User: A tryptophan on one of the target's helices sits in the middle of this site. The target is a pentacotripeptide-repeat region of a PRORP domain-containing protein from Acer, and the binder is a nanobody.

Target: MTEKGLIPETNSYTSLIAGFSRIGEMKKAWKLFNEMQWRGCSPNAVTYTCVIDGFCKLQLMDIARSLVDEMNRNNITPDVVTYNTLMAWYQRLGDFEKAHNLFIEMKKSGILPDDIICRTLGLHAGENN

Starting nanobody: DVQLVESGGGLVQAGGSLRLSCAASGFTYDLSVMYWGRQAPGKGREWVSGIIVDDGIKAYASSVKGRFTISRDNAKNTLYLQMNNLKPEDTALYYCVKRELDIRTDGQKPKNYEYWGQGTQVTVSS

How do they meet?

Advisor: That tryptophan, Trp30, touches the nanobody's CDR1 and CDR3 loops, while CDR2 and the framework meet the target's Trp38. All structures and binding outcomes here come from computation, not measurement. Numbering is sequential along each chain, with no antibody scheme. Mutated residues are always the nanobody's, and their partners the target's.

User: The first candidate has Val33Leu, Ile51Gln and Arg99Thr. Val33 in CDR1 contacts Trp30, Asn34 and Trp38; Ile51 in CDR2 grazes Trp38. Arg99 in CDR3 lies against Trp30, hydrogen-bonds to Asn34 and salt-bridges Glu70. Does this raise, lower or preserve binding?

Advisor: It lowers predicted binding, and no reliable pose emerges. Threonine lacks arginine's reach and charge, one possible cause. The starting design remains the running best.

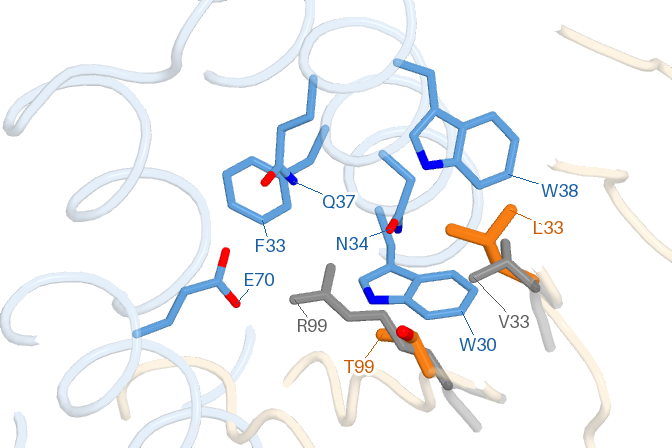
Arg99Thr and Val33Leu overlaid on the earlier pose near Trp30, Trp38 and Glu70, with old side chains gray, new ones orange and target residues blue. Only one of the repeated predictions is pictured each time, with dashes for its possible hydrogen bonds; the text goes by what most predictions agree on, which may be fewer bonds.

User: Pro110Ser and Lys111Ala change CDR3 residues with no stable contacts. Which way, if any, does binding move?

Advisor: Upward, by prediction, making this the running best. Ser110 brushes Leu60, Asp62 and Ile63, and Ala111 brushes Ile63. Such light contacts explain little; removing proline may let the loop settle differently.

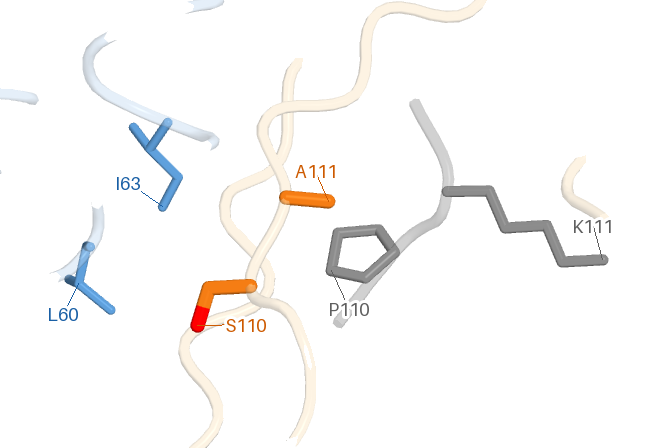
Pro110Ser and Lys111Ala near Leu60 and Ile63, with the old binder overlaid on the new pose.

User: Next come Gly50Asp in CDR2, with Lys109Pro and Tyr113Leu in CDR3. Gly50 skims Trp38; the others hold no lasting contact in the running best. Is the nanobody likely to be stickier?

Advisor: No, it is predicted to be far less sticky, with no dependable pose. Proline might constrain CDR3 awkwardly, but the cause is unresolved. None is kept.

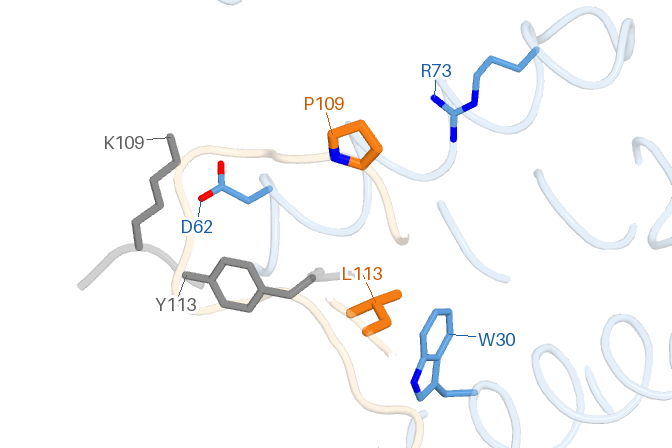
Tyr113Leu and Lys109Pro with the target's Trp30, Asp62 and Arg73.

User: Consider Ile52Asn, Asn112Ile and Tyr113Leu. Ile52 in CDR2 rests on Trp38, Asn112 in CDR3 grazes Ser66, and Tyr113 has no regular partner. Is binding raised, lowered or preserved?

Advisor: Raised, in the prediction, and all three enter the running best. The pose shifts: Ile112 nestles against Trp30, Ile63, Ser66 and Leu67, Asn52 meets Lys31 and Trp38, and Leu113 still lacks a partner. Covering that largely hydrophobic patch with isoleucine plausibly helps, though its share isn't isolated.

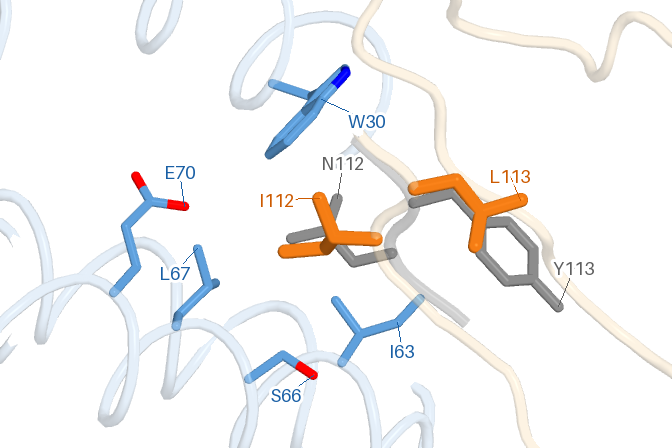
Asn112Ile and Tyr113Leu beside Trp30, Ile63, Ser66 and Leu67.

User: In CDR3, Leu101 sits against Trp30, Phe55 and Ile63, and Lys109 now touches Asp62. In what direction would Leu101Ile with Lys109Pro move binding?

Advisor: Steeply downward, as modelled, without a trustworthy pose, so neither stays. Both candidates with Pro109 lose their pose, which casts suspicion on proline, although isoleucine's earlier branching could also fit poorly.

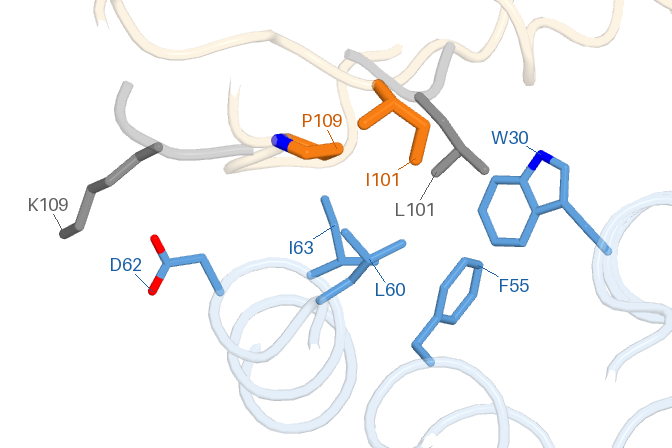
Leu101Ile and Lys109Pro near Trp30, Phe55, Asp62 and Ile63.

User: Would Gly50Lys with Arg99Asn make it stickier? Gly50 skims Trp38, and Arg99 engages Trp30, Asn34 and Glu70.

Advisor: No, computed binding is much weaker, and both are dropped. No convincing pose appears. Asparagine cannot form the Glu70 salt bridge, and lysine may crowd the space beside Trp38.

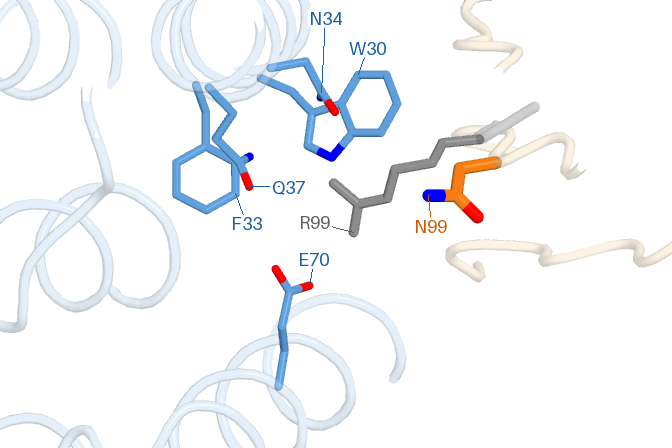
Arg99Asn beside Trp30, Asn34 and Glu70.

User: Now take Leu31Phe with Gly50Asp. Leu31 in CDR1 touches Lys27 and makes a backbone hydrogen bond with Trp30; Gly50 skims Trp38. Does this raise, lower or preserve binding?

Advisor: It raises predicted binding greatly, giving a new running best. Phe31 keeps the hydrogen bond and spreads across Met26, Lys27, Trp30 and Phe55. Asp50 leans on Trp38, hydrogen-bonds to it and salt-bridges Arg39, despite the target's like-charged Glu35 nearby. The pose shifts, and the nanobody's Asp54 loses its bridge to Lys31. Fuller hydrophobic cover and the new polar bonds probably outweigh those costs. Asp50's earlier setback thus seems to depend on its accompanying residues.

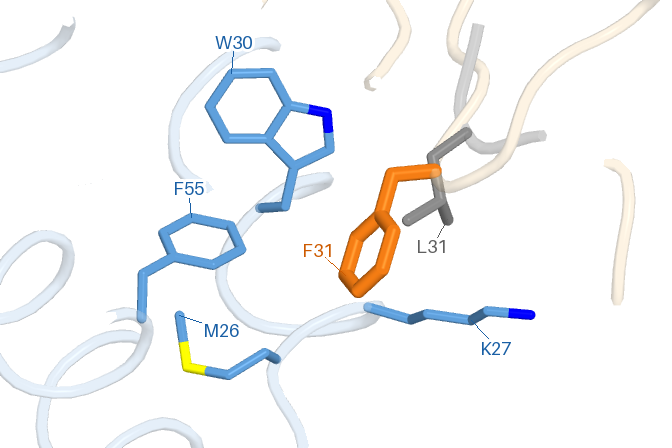
Leu31Phe among Met26, Lys27, Trp30 and Phe55.

User: Asp50 engages Trp38 and Arg39, and Ile103 in CDR3 contacts Leu60. Where do Asp50Gly and Ile103Leu take binding?

Advisor: Far downward, according to the model, so neither is kept. Gly50 holds no stable contact, while Leu103 retains Leu60 and adds Ile63. Losing aspartate's polar bonds is the likelier cause.

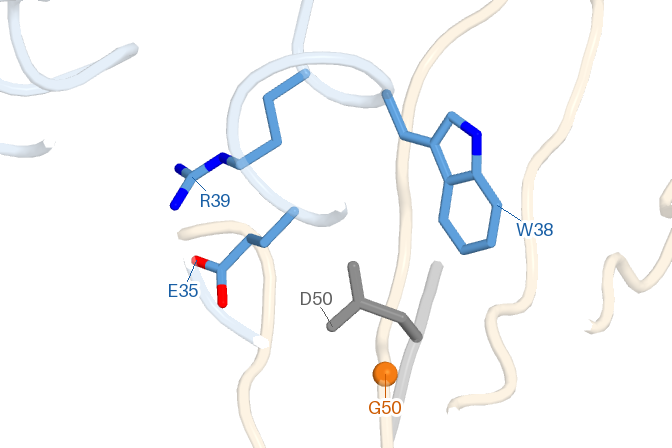
Asp50Gly beside the target's Glu35, Trp38 and Arg39.

User: Val33 contacts Lys31, Asn34 and Trp38, and Ile112 covers Trp30, Ile63, Ser66 and Leu67. Are Val33Lys and Ile112Gln likely to add stickiness?

Advisor: No, the expected result is far less sticky, with no credible pose; both are discarded. Lysine may be repelled by the target's Lys31, and polar glutamine may suit the hydrophobic patch poorly.

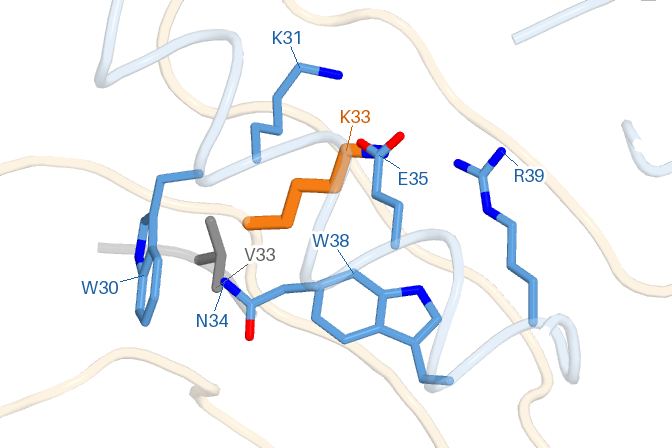
Val33Lys overlaid on the earlier pose near Lys31, Asn34 and Trp38.

User: What about Phe31Met, Asp50Gly and Ala111Tyr? Phe31 spans Met26, Lys27, Trp30 and Phe55, Asp50 holds Trp38 and Arg39, and Ala111 grazes Ile63. Is binding raised, lowered or preserved?

Advisor: Sharply lowered, in the prediction; the running best stands. In a shifted pose, Met31 misses Met26 and Phe55, Gly50 only skims Trp38, and Tyr111 still just grazes Ile63. The lost contacts at 31 and 50 probably matter, with tyrosine offering little in return.

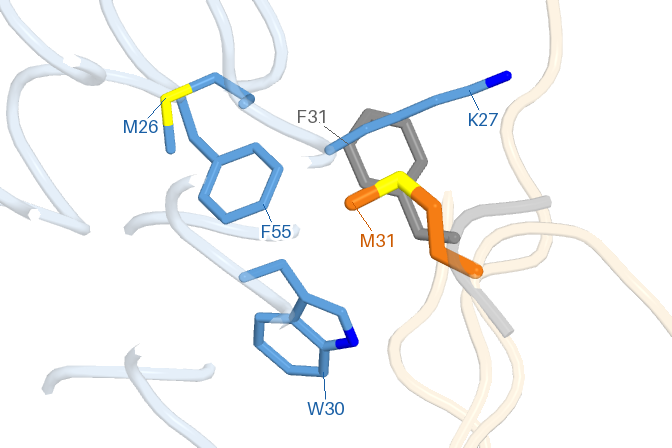
Phe31Met among Met26, Lys27, Trp30 and Phe55.

User: In CDR1, Asp30 salt-bridges Lys27 and Tyr35 lies against Trp38. Which direction do Asp30Gly and Tyr35Ser send binding?

Advisor: Predicted binding falls a long way, so both are dropped. Gly30 has no lasting partner and Ser35 scarcely reaches Trp38. The pose shifts, parting Phe31 from Trp30 and breaking Asp50's hydrogen bond to Trp38. The original side chains may therefore help position their neighbours.

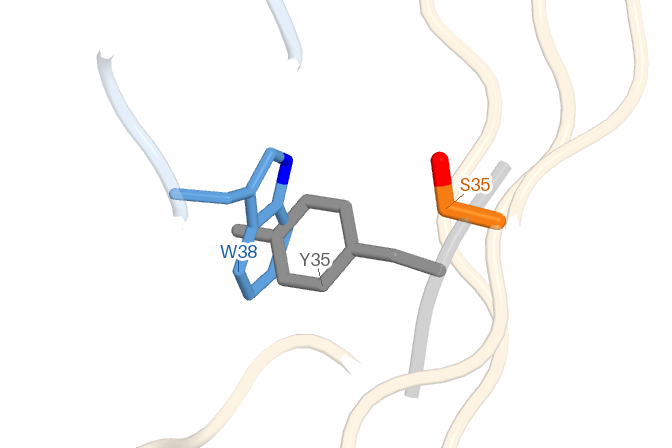
Tyr35Ser beside Trp38.

User: Leu101 contacts Trp30, Phe55 and Ile63. Ser110 touches Ile63 and makes a backbone hydrogen bond with Asp62. Would Leu101Phe with Ser110Gln be stickier?

Advisor: No, it is modelled as less sticky and isn't kept. Both new residues retain the same partners, and the nanobody's Asp54 regains its bridge to Lys31, so the contacts don't explain the decline.

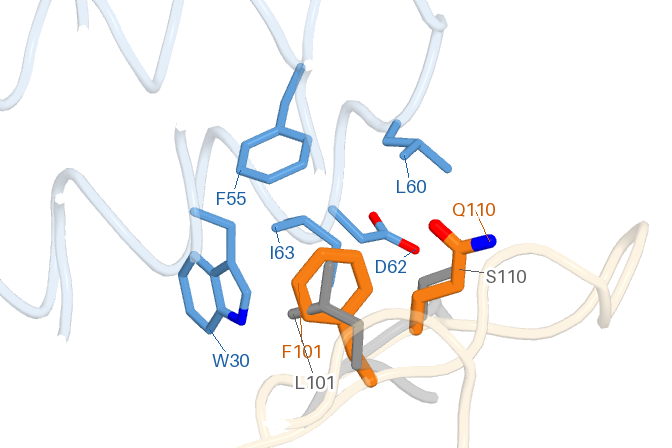
Leu101Phe and Ser110Gln near Trp30, Phe55, Asp62 and Ile63.

User: Tyr35 rests on Trp38, and Ser110 meets Asp62 and Ile63. Do Tyr35Glu and Ser110Ala raise, lower or preserve binding?

Advisor: They lower computed binding severely, leaving no reliable pose, and neither stays. Alanine could still make a backbone bond, so trading an aromatic ring for a charge beside Trp38 seems the likelier problem.

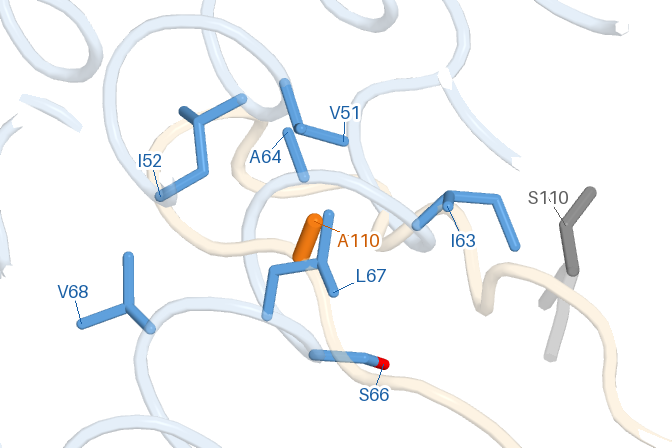
Ser110Ala overlaid on the earlier pose near Ile63, Ser66 and Leu67.

User: Leu101 touches Trp30, Phe55 and Ile63, and Ile103 touches Leu60. How would Leu101Gly with Ile103Val move binding?

Advisor: Strongly downward, by prediction; the running best holds. Val103 keeps Leu60, but Gly101 loses Phe55 and only brushes Trp30 and Ile63. The nanobody's Lys109 and Ser110 lose their contacts too, suggesting that the loop rearranges without leucine to anchor it.

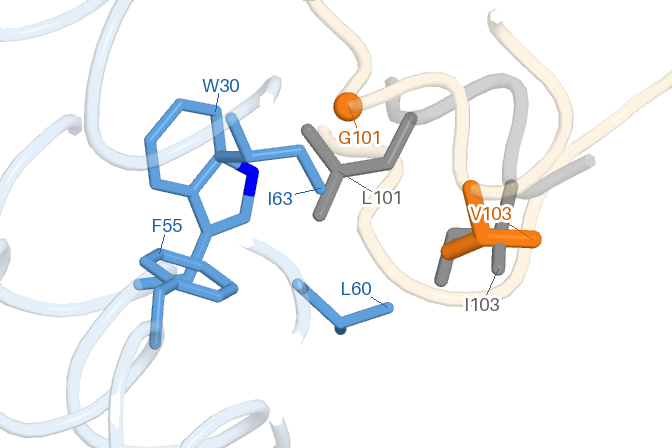
Leu101Gly and Ile103Val near Trp30, Phe55, Leu60 and Ile63.

User: Is Tyr35Leu with Leu101Gln likely to be stickier? Tyr35 contacts Trp38, and Leu101 contacts Trp30, Phe55 and Ile63.

Advisor: No, it is predicted to be much less sticky, with no dependable pose, and both are discarded. Glutamine brings a polar amide to a hydrophobic cluster, and leucine may cover Trp38 less well than a ring.

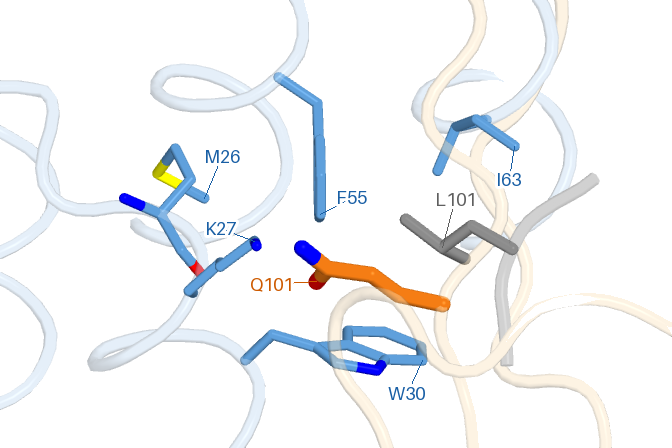
Leu101Gln overlaid on the earlier pose near Trp30, Phe55 and Ile63.

User: Which design is best overall?

Advisor: The one carrying Leu31Phe, Gly50Asp, Ile52Asn, Pro110Ser, Lys111Ala, Asn112Ile and Tyr113Leu. Its predicted binding is far better than the start's, and its interface is modelled with confidence.

Final nanobody: DVQLVESGGGLVQAGGSLRLSCAASGFTYDFSVMYWGRQAPGKGREWVSDINVDDGIKAYASSVKGRFTISRDNAKNTLYLQMNNLKPEDTALYYCVKRELDIRTDGQKSAILEYWGQGTQVTVSS

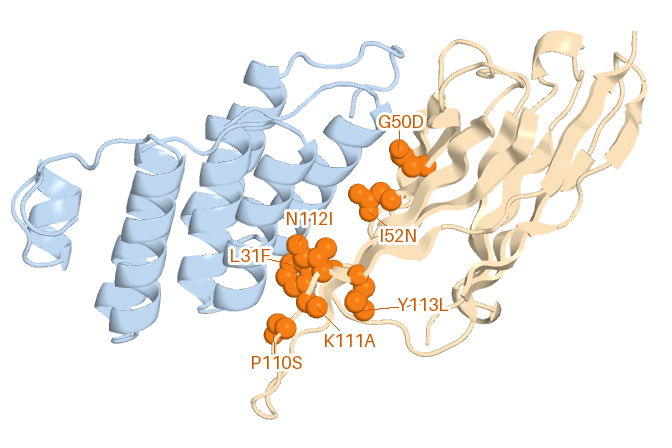
The whole final complex, target pale blue and binder pale orange, with side chains that differ from the start as orange spheres.

User: What does this target want from a binder?

Advisor: The predictions favor hydrophobic side chains around the target's Trp30: an aromatic ring at nanobody position 31 reaching Met26 and Phe55, leucine at 101 against Phe55 and Ile63, and isoleucine at 112 toward Leu67. Around the target's Trp38, they favor compact Val33, aromatic Tyr35, framework Trp47 and an aspartate at 50 that also reaches Arg39. The nanobody's Arg99 and Asp30 pair with the target's Glu70 and Lys27, while its Ile103 covers Leu60 and its Ser110 meets Asp62.

Because mutations always come in groups, individual effects remain inferences. Still, the predictions argue against proline at 109, shorter neutral residues at 99, glutamine at 101 or 112, lysine at 33 or 50, and removing the ring at 35. Even isoleucine and phenylalanine at 101 appear only in candidates predicted to bind worse, so shape may matter there as well as hydrophobicity.